# Fitting an antibody to a HicB family antitoxin

A loop, stretches of strand and the end of a helix make up the surface that this antibody Fv covers on its target, a type II toxin-antitoxin system HicB family antitoxin. All structures and effects here come from comparing computer predictions, not from measurement.

The target: MTSSKTYTAIYDYDTDDHAWNVRIKGVTGCQTYGRSLRQAQSRIREALALWLDVAPVDLSIRDQFPASLASVADDVARARTAAERAGAKAQQQMIEAVRALADLGLSRRDAAELLGLSHQRVHQLLEAS

The starting antibody: VH: QVQLVQSGAEVKKPGASVKVSCKASGYTLTDDDIHWVRQAPGQGLEWMGYILFDTGKTKYAQNFQDRVTMTRDTSISTAYMELSRLRSDDTAVYYCARIDIVKVEIKEKYWGQGTTVTVSS VL: DIVMSQSPSSLSASVGDRVTITCKSSQSLLYSGKGRVNLAWYQQKPGKSPKLLIYWVKTRLSGVPDRFSGSGSGTDFTLTISSLQPEDFATYYCQQFNIVSTFGQGTKLEIK

H: and L: mark heavy and light chain residues, and unprefixed residues belong to the target. Numbering runs sequentially along each chain.

At the start, H:D33, H:L52, H:I99, L:N38 and L:F97 surround the target loop from G26 to G29. L:Y31, L:I99 and H:K57 meet the helix around L50 to L52, while H:D31 and H:D54 form salt bridges with K25 and K5. Each step mutates the parent, meaning the best design so far.

## L:N98I

Should we expect L:N98I to leave binding intact, or change it? Change it, and much for the worse, by prediction. This CDR-L3 asparagine only grazes W51, and the variant cannot be placed reliably on the target, so contacts do not explain the loss. The parent stays.

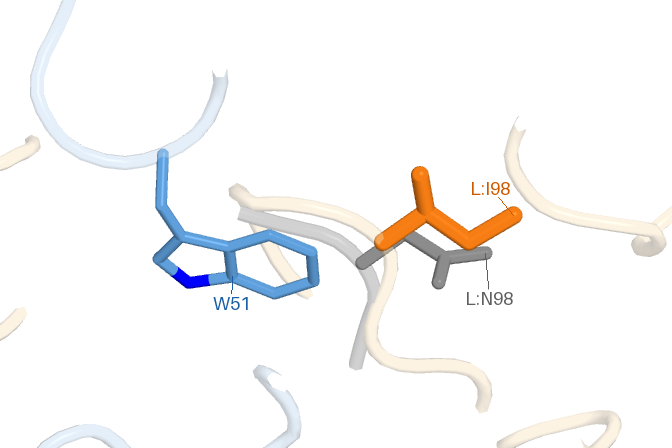
L:N98I near W51, with the old side chain gray, the new one orange and the target's residues blue. Dashes in these pictures mark polar contacts in a single prediction; the text counts only contacts that most of the models share.

## H:Y50W

If we introduce H:Y50W, should the binder improve? Yes, improvement is expected. The CDR-H2 tyrosine hardly reaches W51, whereas tryptophan rests against it. The larger ring probably closes a gap beside the helix, and this variant becomes the parent.

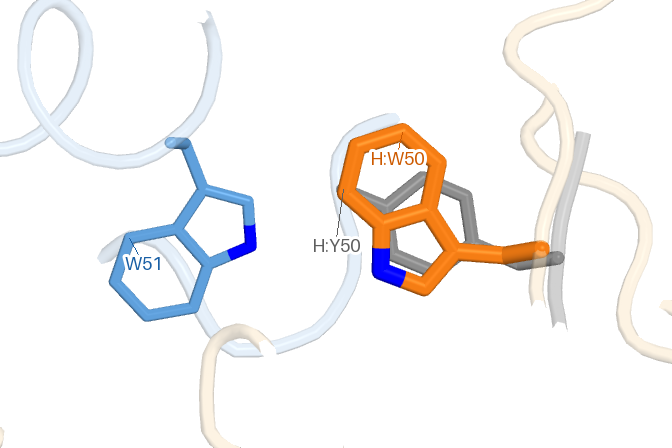
H:Y50W beside W51.

## H:V104W

Is H:V104W predicted to strengthen or weaken binding? To strengthen it. Valine at this CDR-H3 position has no lasting contact, but tryptophan lies across the strand residues I10, D12, N21, V22 and R23. A broad ring plausibly suits this surface. H:I101 also gains contact with R23, and H:K59 a hydrogen bond to the W51 backbone, although L:R36 loses its salt bridge with D12. We carry the mutation forward.

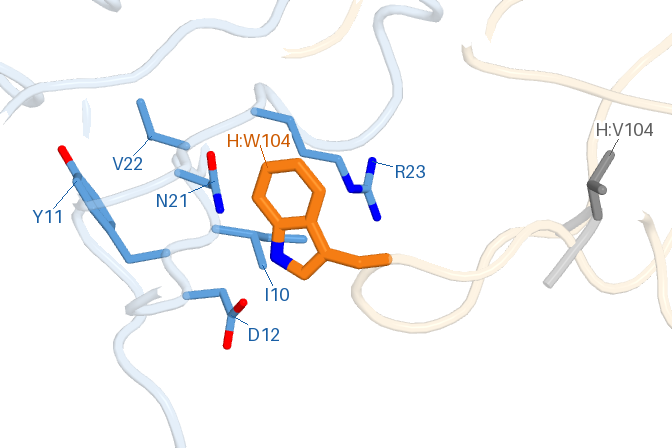
H:V104W near I10, D12 and R23, with the old binder laid onto the new pose.

## L:Y31F

Is the L:Y31F variant a weaker or stronger partner? Neither, as modelled. Phenylalanine in CDR-L1 keeps tyrosine's contacts with A47 and L50 and adds W51. The hydroxyl seems dispensable, but we keep the parent.

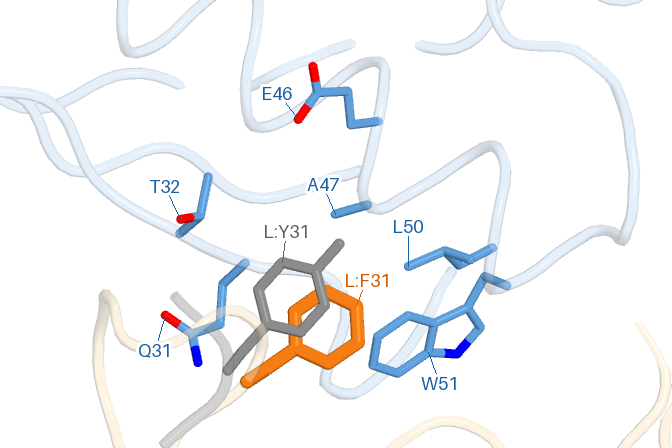
L:Y31F near A47, L50 and W51.

## L:F97L

Is binding lost with L:F97L? Yes, predicted binding declines sharply. Leucine in CDR-L3 still meets T28 and G29, yet H:K59 loses its bonds to W51 and D53. Perhaps the flat ring seats the loop in a way that supports contacts farther off. Phenylalanine stays.

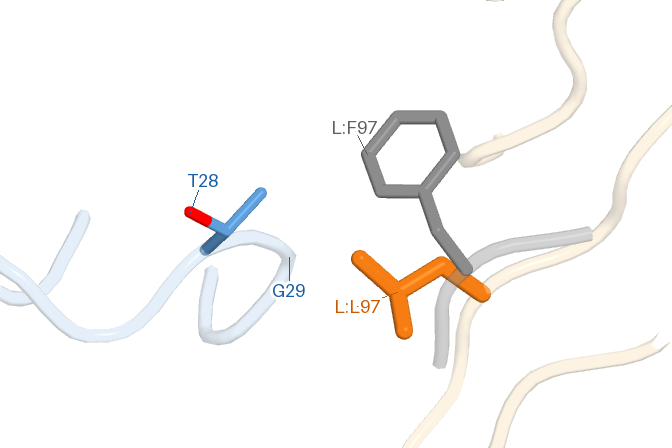
L:F97L beside T28 and G29.

## H:D54W and L:V37F

After H:D54W and L:V37F, does the binder attach better? No, it is predicted to attach about as before. Tryptophan still touches K5 but gives up the salt bridge, and L:F37 loses valine's faint contact with Q31. New contacts elsewhere, including a salt bridge from L:K34 to D12, may compensate. Neither mutation is kept.

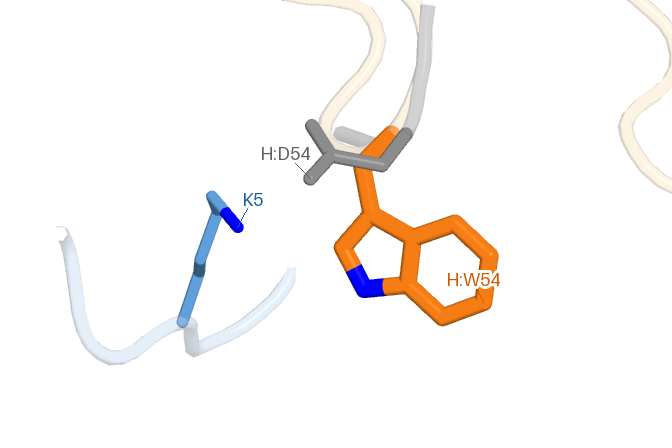
H:D54W beside K5.

## H:K103D and L:K34I

Should we expect H:K103D with L:K34I to leave binding intact, or change it? Leave it intact, the prediction says. H:D103 keeps the backbone hydrogen bond to R23, and L:I34 leans on Y33 as lysine does. Neither contact needs a positive charge, which may explain the tolerance. The parent is unchanged.

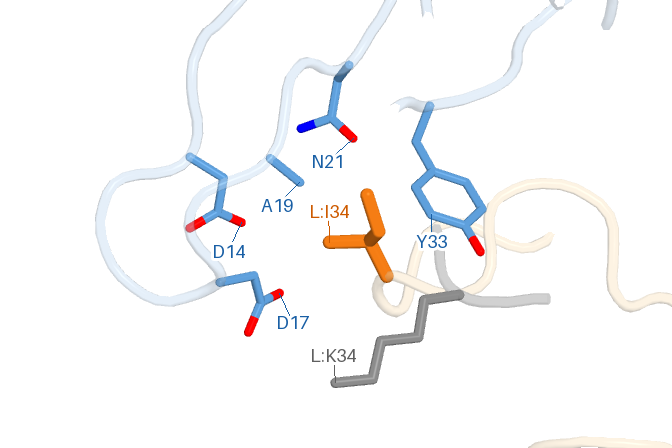
L:K34I near D17 and Y33, with the old binder laid onto the new pose.

## H:T55G

If we introduce H:T55G, should the binder improve? No, expect no meaningful change. Threonine in CDR-H2 lies against K5, while glycine merely brushes T2. That contact with a flexible lysine seems to contribute little. The parent stays.

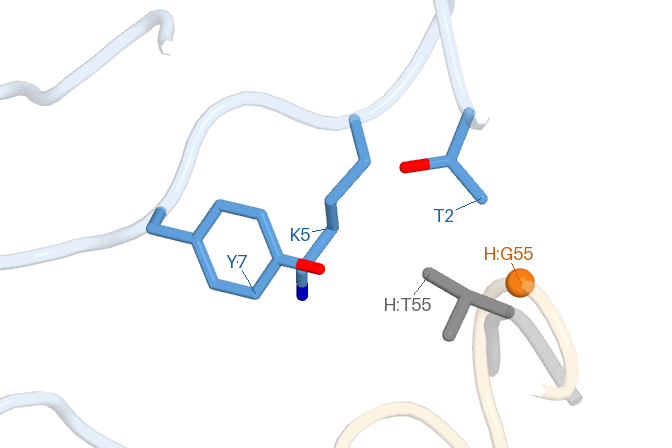
H:T55G near T2, K5 and Y7.

## H:W104K

Is H:W104K predicted to strengthen or weaken binding? To weaken it greatly. Of the strand patch under tryptophan, lysine reaches only D12. A slender, charged chain apparently cannot replace the ring, even with an acid nearby and the salt bridge from L:R36 to D12 restored. We keep tryptophan.

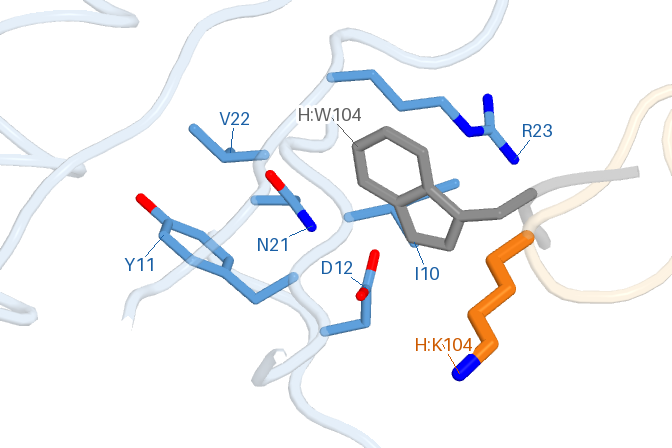
H:W104K near I10, D12, N21 and R23.

## H:D33E and L:G35V

Is the variant with H:D33E and L:G35V a weaker or stronger partner? Far weaker, as modelled. Glutamate in CDR-H1 keeps the hydrogen bonds to T28 but loses aspartate's hold on G26 and V27, and L:V35 loses glycine's glancing contact with Y33. The longer acid may fit the target loop poorly, or valine may strain CDR-L1; we cannot separate the two. Both are dropped.

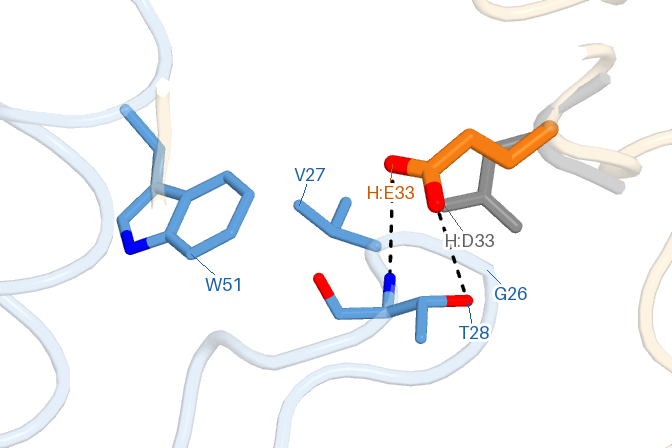
H:D33E near G26, V27 and T28.

## L:Y31Q and L:R36K

Is binding lost with L:Y31Q and L:R36K? No, a gain is predicted. Glutamine gives up tyrosine's contacts with A47 and L50 and only skims T32, while lysine retains arginine's backbone hydrogen bond to Q31. L:S32 gains a backbone hydrogen bond to Y33, suggesting that CDR-L1 settles better along the strand. Neither mutation can take the credit alone, and both enter the parent.

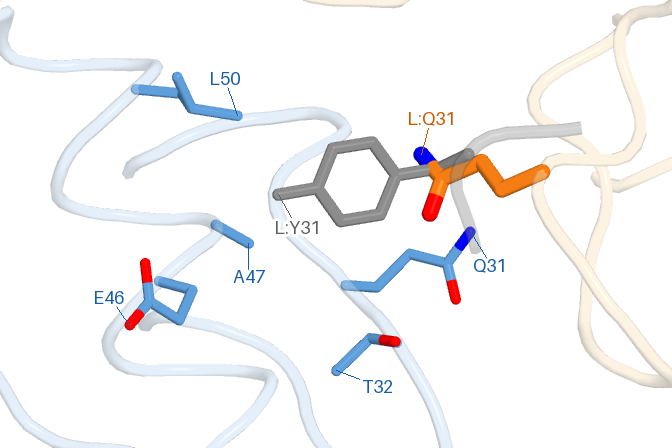
L:Y31Q near T32, A47 and L50.

## H:W104H

After H:W104H, does the binder attach better? No, it is predicted to attach much less well. Histidine touches I10, Y11 and D12 but lets go of N21, V22 and R23. Its ring seems too small to span both strands, so tryptophan stays.

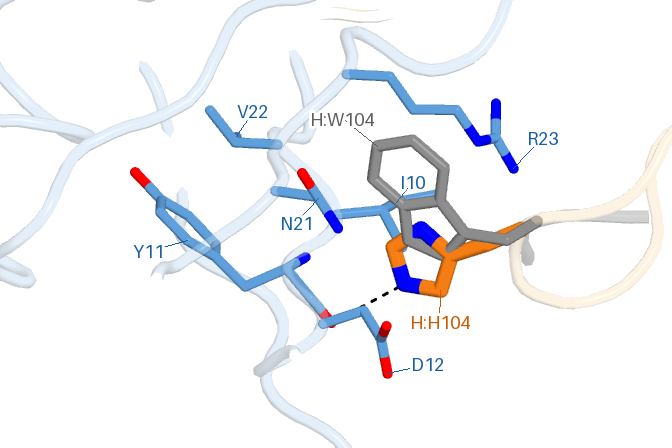
H:W104H near I10, D12, N21 and R23.

## H:W104Y

Should we expect H:W104Y to leave binding intact, or change it? Change it, with a large predicted loss. Tyrosine retains only I10 and D12, and the hydrogen bonds from H:K57 and H:K59 to the helix backbone disappear. Being aromatic does not appear to be enough, and we keep the parent.

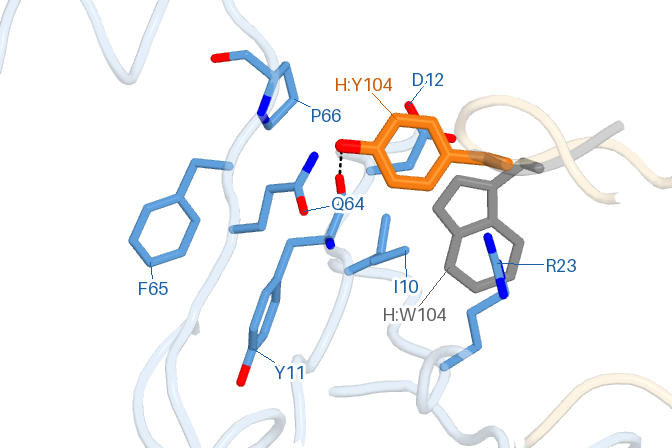
H:W104Y near I10, D12 and R23.

## H:I101V

If we introduce H:I101V, should the binder improve? No, expect a decline. Valine still meets R23, but backbone hydrogen bonds are lost, including those from H:K103 to R23 and L:S32 to Y33. Isoleucine's extra carbon may help position CDR-H3, and isoleucine stays.

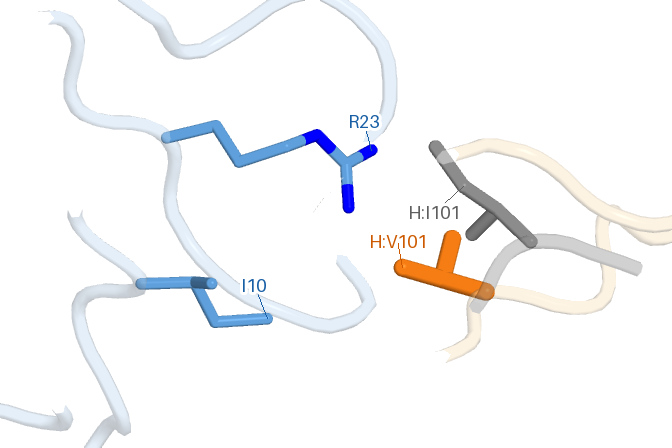
H:I101V beside I10 and R23.

## H:D54S

Is H:D54S predicted to strengthen or weaken binding? Neither; predicted binding stays about the same. Serine touches K5 without the salt bridge, and H:D31 switches its own bridge from K25 to K5. As with tryptophan here, the charge seems replaceable. The parent remains.

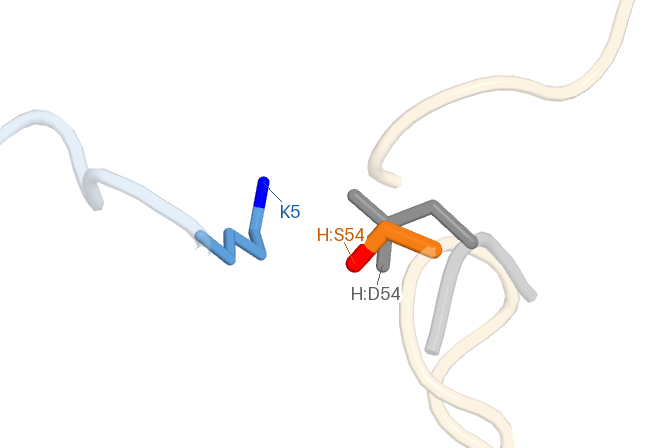
H:D54S beside K5.

## H:L52T

Is the H:L52T variant a weaker or stronger partner? Much weaker, as computed. Leucine in CDR-H2 sits against V27, a nonpolar pairing that the shorter, more polar threonine may fail to make. That reading is tentative, because the variant yields no trustworthy bound structure. We keep leucine.

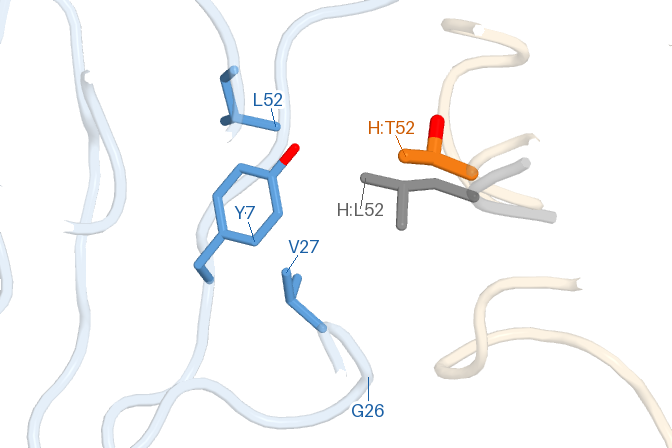
H:L52T near Y7 and V27, with the variant laid onto the earlier design's pose.

## H:I101G and L:I99M

Is binding lost with H:I101G and L:I99M? Yes, predicted binding falls steeply. Glycine trades isoleucine's packing against R23 for a backbone hydrogen bond, while methionine preserves the contacts with L50 and W51. The decline with H:I101V makes glycine a suspect, but methionine may contribute too. Neither is kept.

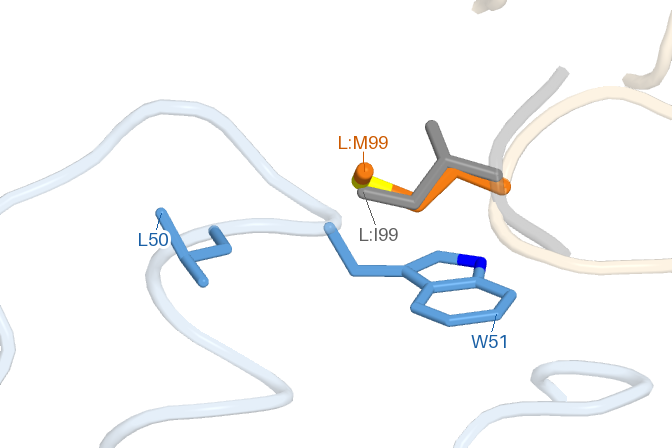
L:I99M beside L50 and W51.

## The resulting design

The best design carries H:Y50W, H:V104W, L:Y31Q and L:R36K. It ranks far above the start in predicted binding, and its interface is modelled with confidence.

Its sequence: VH: QVQLVQSGAEVKKPGASVKVSCKASGYTLTDDDIHWVRQAPGQGLEWMGWILFDTGKTKYAQNFQDRVTMTRDTSISTAYMELSRLRSDDTAVYYCARIDIVKWEIKEKYWGQGTTVTVSS VL: DIVMSQSPSSLSASVGDRVTITCKSSQSLLQSGKGKVNLAWYQQKPGKSPKLLIYWVKTRLSGVPDRFSGSGSGTDFTLTISSLQPEDFATYYCQQFNIVSTFGQGTKLEIK

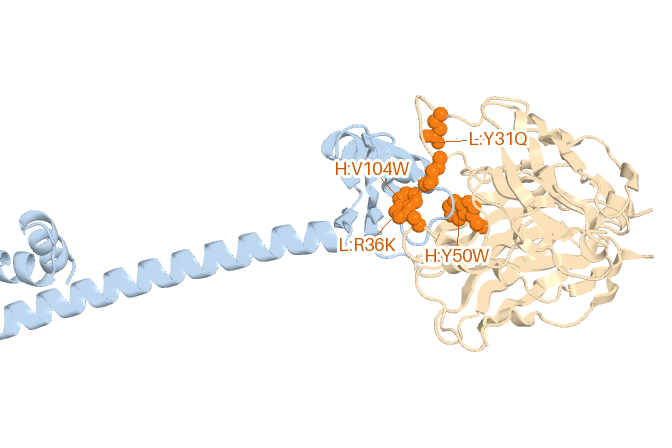
The whole final complex, with the target pale blue, the binder pale orange and side chains that differ from the start as orange spheres.

## What does this target want from a binder?

The predictions favor broad rings at distinct sites: H:W104 across the strands bearing I10 and R23, H:W50 against the helical W51, and L:F97 over T28 and G29. They also favor substantial aliphatic side chains, with H:L52 against V27 and H:I101 against R23.

Among polar positions, they favor keeping the short acid H:D33 on the target loop, and using L:Q31 with L:K36 where CDR-L1 makes backbone hydrogen bonds along the strand, though both lessons rest on paired mutations. There seems to be more freedom at H:D54, H:T55, H:K103 and L:K34.

The predictions argue against lysine or smaller rings in place of H:W104, against trimming H:L52, H:I101 or L:F97, and against isoleucine in place of L:N98. Overall, they reward well-fitted nonpolar surface and backbone hydrogen bonds more than any particular salt bridge.